Scientist: How does a nanobody grip a mostly helical surface where small hydrophobic side chains lie among charged and polar ones? The target is a DUF1330 domain-containing protein from Nocardia.

Target sequence: MIDTSKPLRGGRSYGMAAYVVVEAEVHDEQVGLAYWKLAEPSIRQYGGRYLVAAVPEVLEGDWPGRVVVLEFPDLDQVRAWYDSPEYRAAREIRKSGVTVRLVFAEGM

Starting nanobody: QVQLQESGGGLVQAGGSLRLSCAASGSISSNDIPTWYRQAPGKQREWVATMVTEDKKAYASSVEGRFTLSRDNAKNTVYLQMNSLKPEDTAVYYCNLFKGADQYWGQGTQVTVSS

A model of the two together, with the target as the first chain:
Amino acid sequence: MIDTSKPLRGGRSYGMAAYVVVEAEVHDEQVGLAYWKLAEPSIRQYGGRYLVAAVPEVLEGDWPGRVVVLEFPDLDQVRAWYDSPEYRAAREIRKSGVTVRLVFAEGM
Amino acid sequence: QVQLQESGGGLVQAGGSLRLSCAASGSISSNDIPTWYRQAPGKQREWVATMVTEDKKAYASSVEGRFTLSRDNAKNTVYLQMNSLKPEDTAVYYCNLFKGADQYWGQGTQVTVSS
Repeated sequence: MIDTSKPLRGGRSYGMAAYVVVEAEVHDEQVGLAYWKLAEPSIRQYGGRYLVAAVPEVLEGDWPGRVVVLEFPDLDQVRAWYDSPEYRAAREIRKSGVTVRLVFAEGM
Repeated sequence: QVQLQESGGGLVQAGGSLRLSCAASGSISSNDIPTWYRQAPGKQREWVATMVTEDKKAYASSVEGRFTLSRDNAKNTVYLQMNSLKPEDTAVYYCNLFKGADQYWGQGTQVTVSS
């Protein structure tokens, strides 16, 4: 007998942690400090935590700033955080002194 | 521990002005970051303005050119001057202070702009 039902694998996008990777280049130290002060509590408020926040050792390519890696419970929490009033405040402040490349992805 | 008290809200006709005050129970140092938020009924809280330093201020695009931050260090008070007010500015305005690792919030002051 051929079983037509396929095992359903729990989707990683439904229950897996989500990760945010940030390249942050600070051009104005006072703006950078203000950005950090506003961003850090917003991350914790939305269930995120820092896994990495460092000046990286660059092995290949260009990485002209700090590396930040955040972990959130899921993609919905990342989106809620990114669009939160608290992080929007930080996003507006950084425009005058911090260049950011910011992505997120579901973990394995 | 810091307590914040907003004042200066009220009812004003469109095109009018109000000055909000946020008085802190202790000194506001150059490392502290005063911020204003607002929340209209049925809407999410919205960022309004932040004093990055005494010489560097940031404003939401919806209020830039109309609202001005300032402070009086002798009075431990931050001000939000609101000019050319619109009905869309109607909200409860909250003062927030980032001090060290902590945030402190005021209780809010109502601003109502009639058409």

Colleague: It has to cover the nonpolar patches while accommodating the charges beside them. All structures and binding outcomes here come from computation, with nothing measured. Numbering is sequential along each chain, not by an antibody scheme.

Initially, the binder's CDR1 meets the target's A34, K37 and L38, and CDR3 meets L38 and P41. CDR2 reaches Q30, A34 and I93, with a salt bridge to D28. The framework covers the target's P85, A89 and E92 and forms a salt bridge with E86. Each step makes one replacement in the baseline, the best binder so far.

Scientist: What is the verdict on T50W, in CDR2?

Colleague: Detrimental, by prediction. The binder's T50 rests against the target's I93, whereas the tryptophan variant has no reliable placement. The large ring may not fit.

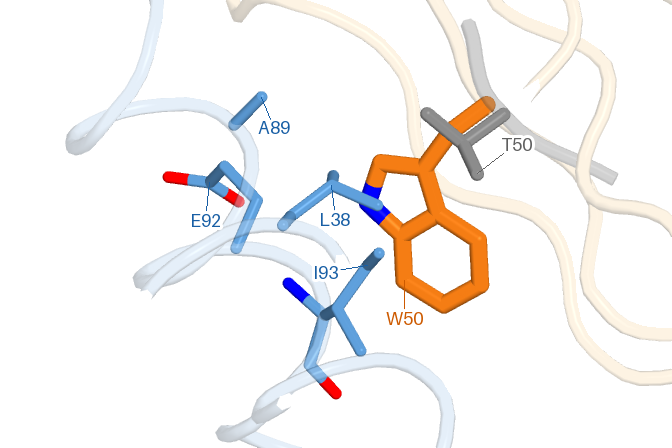
T50W near the target's L38, A89, E92 and I93, with the old side chain gray, the new one orange and target residues blue. Only one of the repeated predictions is pictured each time, with dashes for its possible hydrogen bonds; the text follows the consensus of the predictions, so the two can differ.

Scientist: Should I expect T50I to leave binding intact, or change it?

Colleague: Expect it intact. The pose shifts, and isoleucine meets the target's A34 and L38 instead of I93. The binder's N31 and I33 lose the target's K37, and its T53 loses Q30. Gains and losses seem to cancel, so T50 stays.

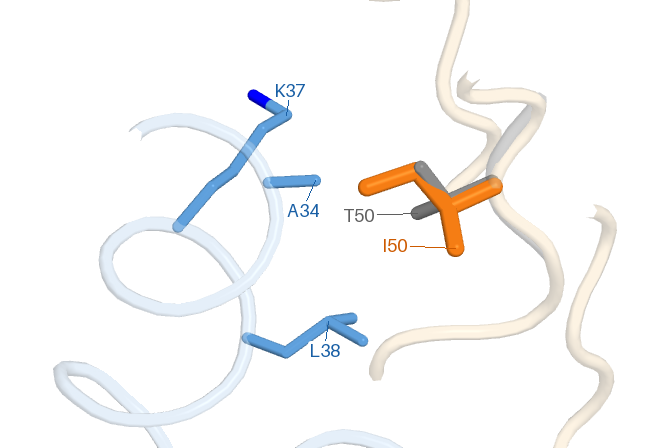
T50I with the target's A34, K37 and L38, the old binder overlaid on the new pose.

Scientist: Is F98W, in CDR3, bad news for binding?

Colleague: No, the predicted news is neutral. Phenylalanine touches the target's L38 and P41; tryptophan keeps P41 and trades L38 for E86. The binder's R45 loses its salt bridge to E86, while its I33 and T53 lose A34 and Q30. The bigger ring brings no net benefit and isn't kept.

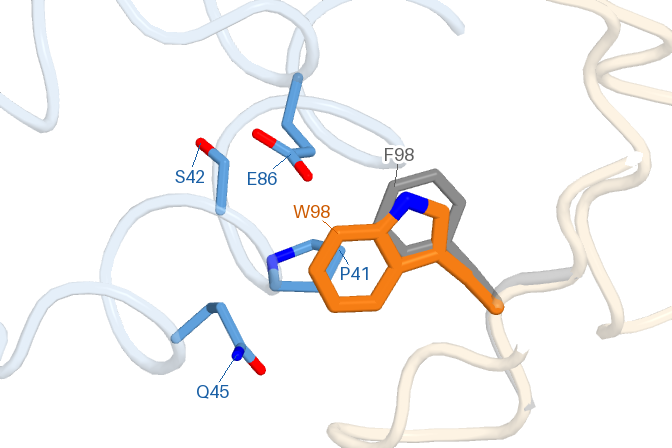
F98W with the target's P41, S42, Q45 and E86, the old binder overlaid on the new pose.

Scientist: Your verdict on V52D, in CDR2?

Colleague: Predicted to be detrimental. Valine sits against the target's A34 and I93, and with aspartate no dependable pose emerges. Burying a carboxylate between nonpolar side chains probably costs water contacts that nothing replaces.

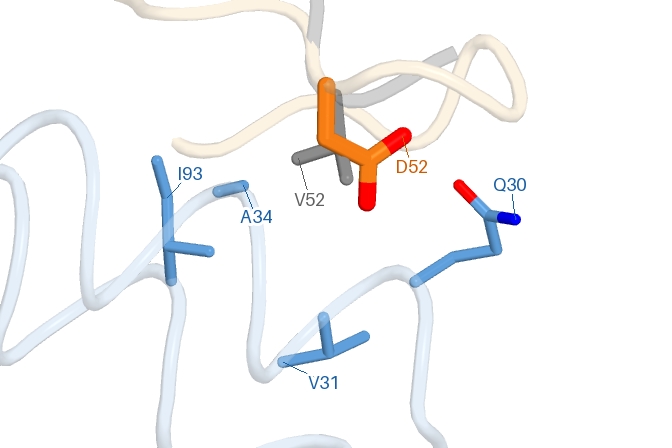
V52D near the target's Q30, V31, A34 and I93.

Scientist: Would N31Y, in CDR1, change binding?

Colleague: It is predicted to leave it intact. The binder's N31 has a backbone hydrogen bond to the target's K37. Tyrosine makes no consistent contact, though the binder's V52 gains the target's V31. That hydrogen bond looks dispensable, but without an improvement N31 stays.

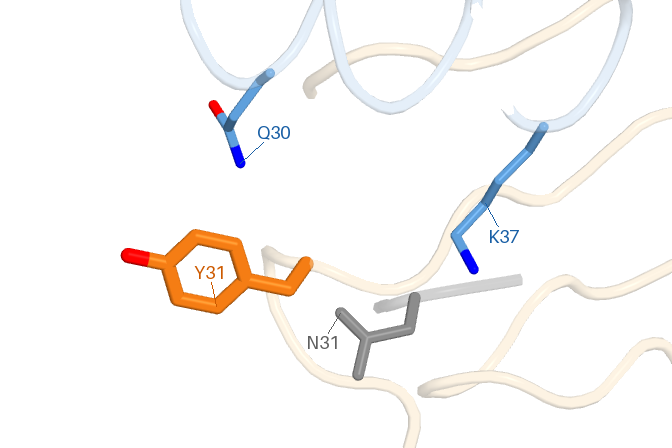
N31Y near the target's Q30 and K37.

Scientist: Frankly, is I33V bad news?

Colleague: Yes, predicted binding suffers. This CDR1 isoleucine spans the target's A34, K37 and L38, and the valine variant can't be placed with confidence. Valine is just one carbon shorter, which suggests that the full reach matters.

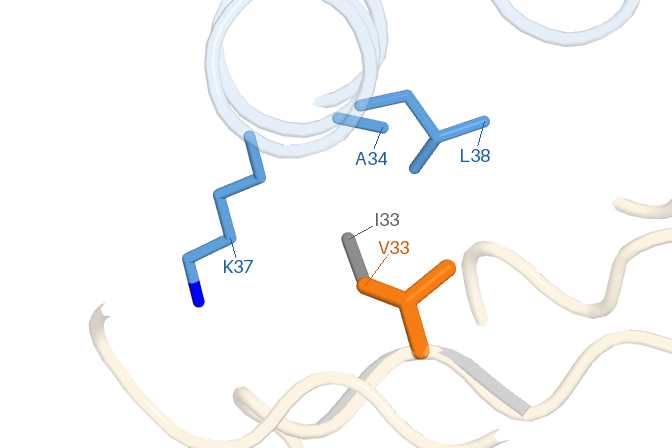
I33V with the target's A34, K37 and L38, the variant overlaid on the earlier pose.

Scientist: And the verdict on V52H?

Colleague: Detrimental in the prediction. Valine's contacts with the target's A34 and I93 give way to an uncertain pose. Histidine is bulkier and more polar, and either property could be responsible.

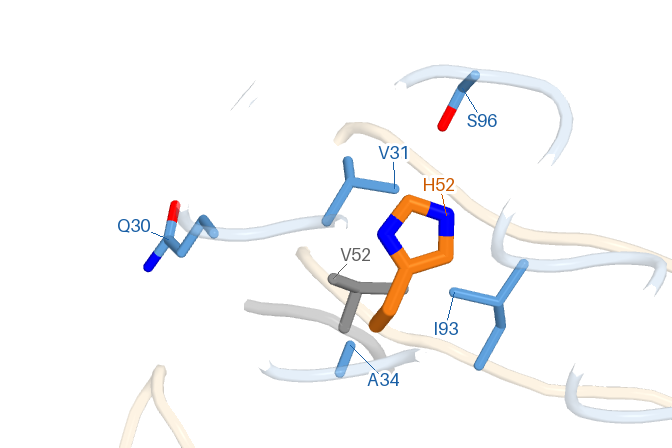
V52H near the target's Q30, V31, A34, I93 and S96.

Scientist: Should I expect V52F to change binding?

Colleague: Yes, expect a change for the worse. Phenylalanine is hydrophobic, yet it too leaves the pose unresolved. Taking all three replacements together, I infer that the space by the target's A34 and I93 needs something both compact and nonpolar.

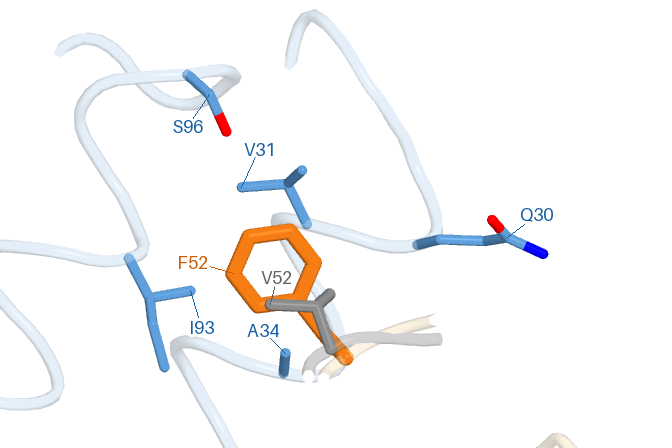
V52F near the target's Q30, V31, A34, I93 and S96.

Scientist: Does F98K spell trouble?

Colleague: No, it is predicted to be neutral. Lysine keeps phenylalanine's contacts with the target's L38 and P41, presumably through its hydrocarbon stem, and the binder's Y37 gains the target's E86. A ring appears unnecessary here, but the baseline is unchanged.

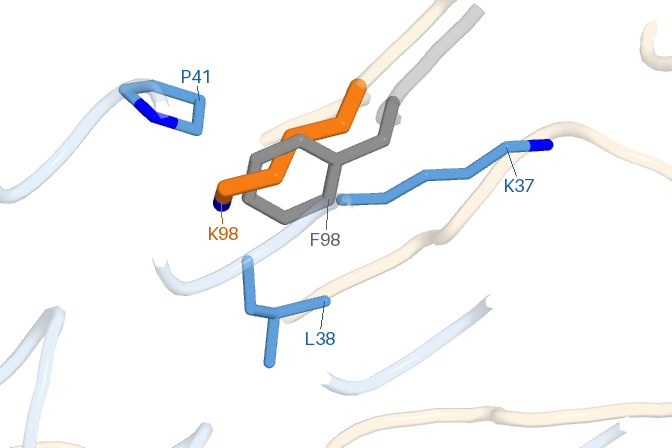
F98K with the target's K37, L38 and P41.

Scientist: What about the verdict on N31W?

Colleague: Neutral, as computed. The backbone hydrogen bond to the target's K37 survives, tryptophan adds its L33, and the binder's V52 gains its V31. The extra contacts bring no evident benefit, perhaps because they are peripheral, and the replacement isn't retained.

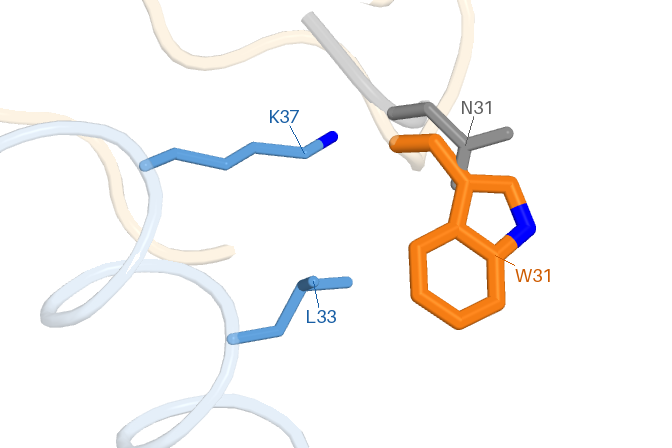
N31W with the target's L33 and K37.

Scientist: Will T50R leave binding intact?

Colleague: No, the predicted change is for the worse. Threonine touches the target's I93, while arginine yields no trustworthy pose. With isoleucine tolerated and tryptophan not, limited room is a plausible explanation, and burying a charge could add to the cost.

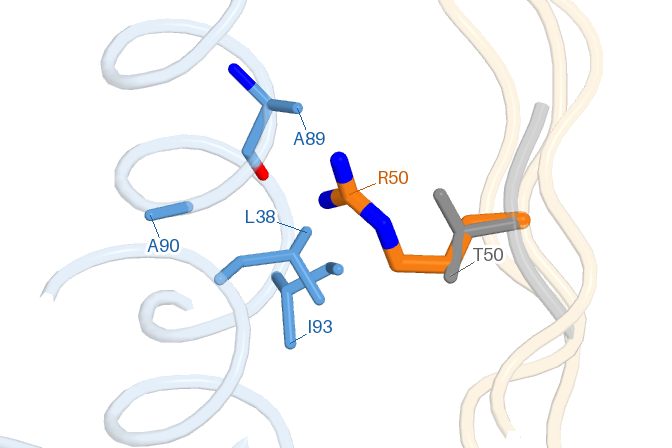
T50R with the target's L38, A89, A90 and I93, the variant overlaid on the earlier pose.

Scientist: Honestly, is F98L bad news?

Colleague: No, good news: predicted binding rises sharply. Phenylalanine meets the target's L38 and P41, while leucine meets K37 and L38. The binder's Y37, W47 and A58 also gain the target's E86, P85 and I93, respectively. A compact, branched side chain may let the whole face settle in a way that the rings and the long lysine don't. F98L joins the baseline.

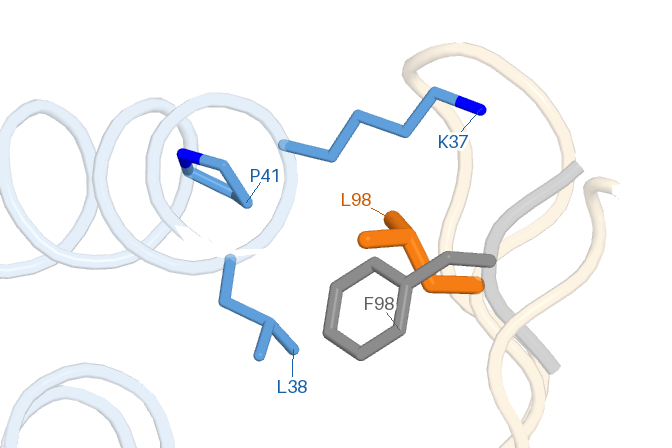
F98L with the target's K37, L38 and P41.

Scientist: How do you judge Q103D, in CDR3?

Colleague: Detrimental, according to the prediction. Glutamine only grazes the target's P41 and Q45, and aspartate holds no lasting contact. The binder's Q44 gains the target's P85, but its A58 loses I93. These small shifts don't clearly explain the decline.

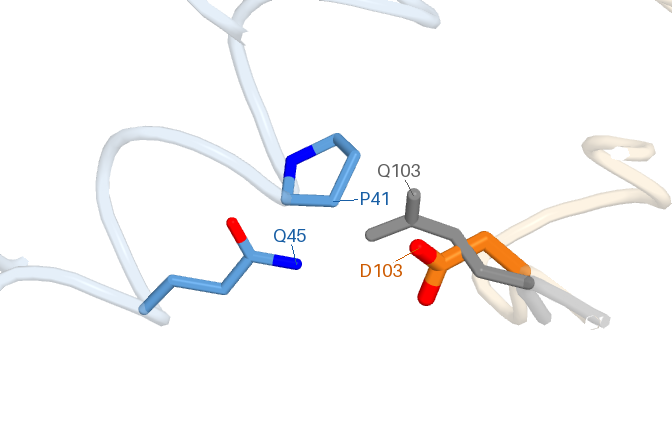
Q103D near the target's P41 and Q45.

Scientist: Should I expect T53L, in CDR2, to make a difference?

Colleague: Yes, a predicted change for the better. Both side chains touch the target's Q30, but leucine offers more nonpolar surface, which may help. The binder's W47 gains the target's R88, its A58 gains E92, and its T50 switches from I93 to L38. Its N31 loses the hydrogen bond to K37, and its I33 loses A34. T53L is carried forward.

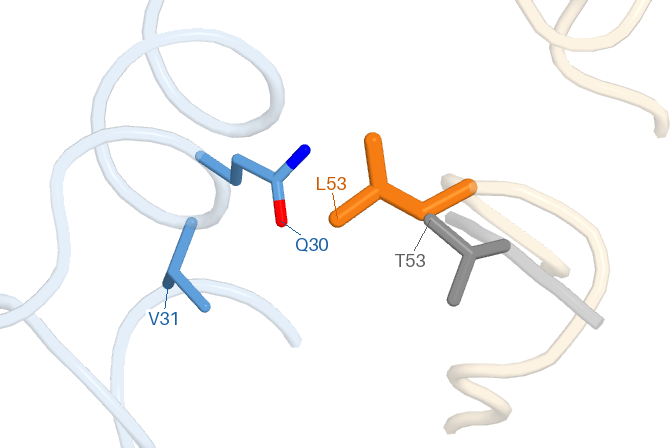
T53L with the target's Q30 and V31.

Scientist: Is going back with L98F bad news?

Colleague: Yes, predicted binding suffers badly. In this baseline, leucine touches the target's L38 and P41, while phenylalanine holds only P41. Leucine is thus favored with either threonine or leucine at binder position 53, probably for its shape.

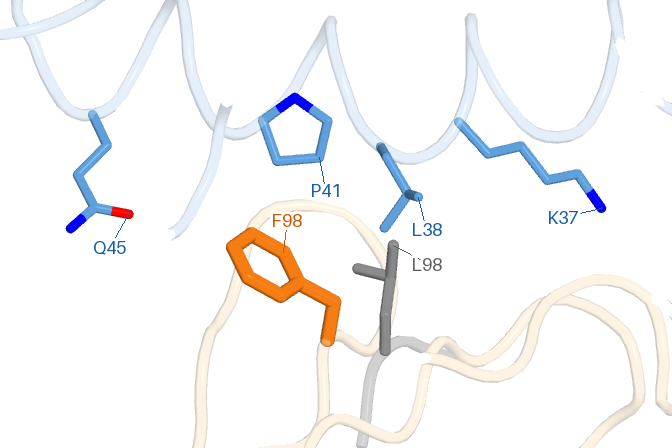
L98F with the target's K37, L38, P41 and Q45.

Scientist: And the verdict on Q103D in this baseline?

Colleague: Strongly detrimental, by prediction. Where glutamine brushes the target's P41 and Q45, aspartate now forms a hydrogen bond to Q45, while the binder's W47 loses the target's R88. Aspartate fares worse with or without that bond, so its charge or shorter reach may be at fault.

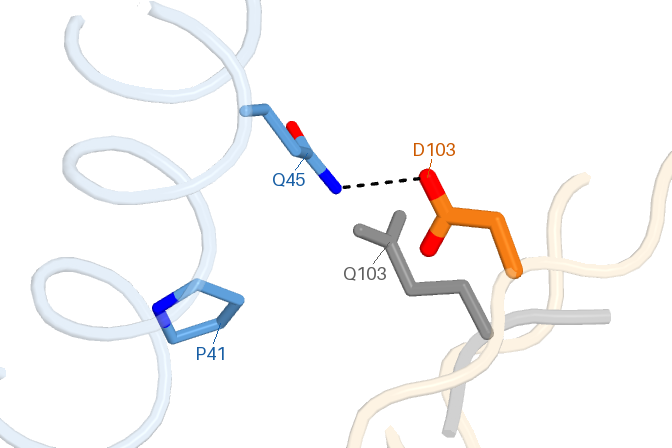
Q103D with the target's P41 and Q45.

Scientist: Would L53E preserve binding or alter it?

Colleague: Expect a large change for the worse. Leucine lies against the target's Q30, and glutamate leaves no convincing pose. A carboxylate may be costly to shield from water here, or repelled by the target's nearby D28.

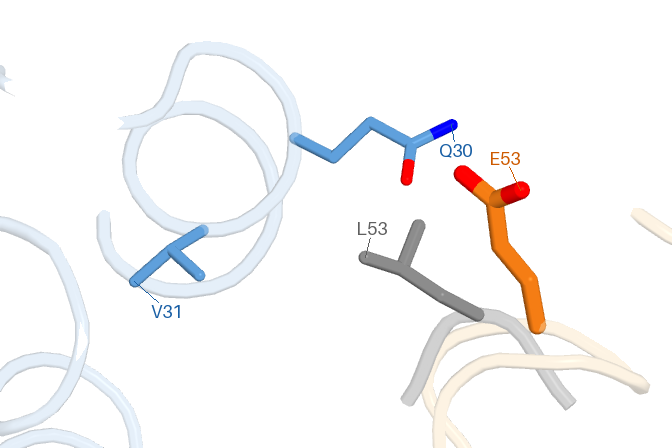
L53E near the target's Q30 and V31.

Scientist: Is K56T, in CDR2, cause for concern?

Colleague: Yes, predicted binding falls steeply. Lysine lies along the target's V31, whereas threonine only skims I93, and a new hydrogen bond from the binder's Q103 to the target's Q45 doesn't compensate. Length probably matters. Threonine also can't form the salt bridge to the target's D28 seen in the starting design.

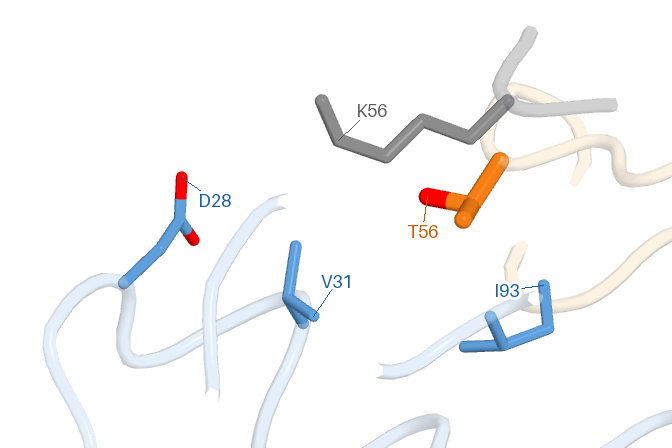
K56T with the target's D28, V31 and I93.

Scientist: Your verdict on L53Y?

Colleague: Beneficial, the prediction says. Tyrosine keeps leucine's contact with the target's Q30, adds A34, and forms a hydrogen bond to the Q30 backbone. The binder's T50 returns from the target's L38 to I93. A broad ring with a polar tip seems to suit this mixed surface, and L53Y is kept.

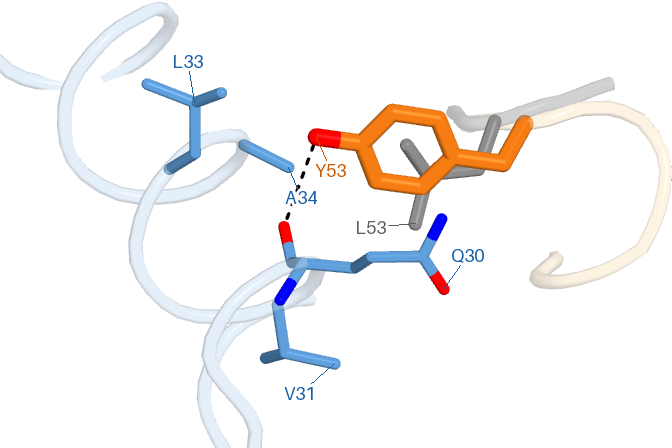
L53Y with the target's Q30, V31, L33 and A34.

Scientist: Which design comes out best overall?

Colleague: That last one, carrying T53Y and F98L relative to the start. Its predicted binding is far better, and its interface is modelled with confidence.

Final nanobody: QVQLQESGGGLVQAGGSLRLSCAASGSISSNDIPTWYRQAPGKQREWVATMVYEDKKAYASSVEGRFTLSRDNAKNTVYLQMNSLKPEDTAVYYCNLLKGADQYWGQGTQVTVSS

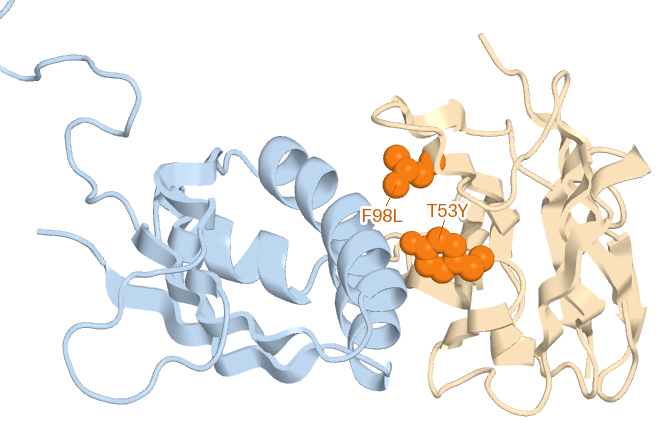
The whole final complex, with the target pale blue, the binder pale orange and side chains differing from the start as orange spheres.

Scientist: So what does this target want from a binder?

Colleague: The predictions favor closely fitted aliphatic side chains: the binder's I33 and L98 against the target's K37 and L38, and its V52 against A34 and I93. Binder position 50, near I93, suits something modest, such as threonine or isoleucine. Position 53 has room for tyrosine, which covers the target's Q30 and A34 and adds a hydrogen bond. Position 56 favors lysine, lying along the target's V31 and pairing with D28.

The binder's Y37, R45, W47 and A58 complete the modelled interface along the target's helix from P85 to I93, with R45 pairing with E86, though no step tests them directly.

Within the binder, the predictions argue against rings at 52 and 98, tryptophan or arginine at 50, shorter side chains at 33 and 56, and acidic residues at 52, 53 and 103. Aromatic side chains at 31 offer no predicted gain. An extra contact or hydrogen bond appears useful only when the rest of the interface still fits.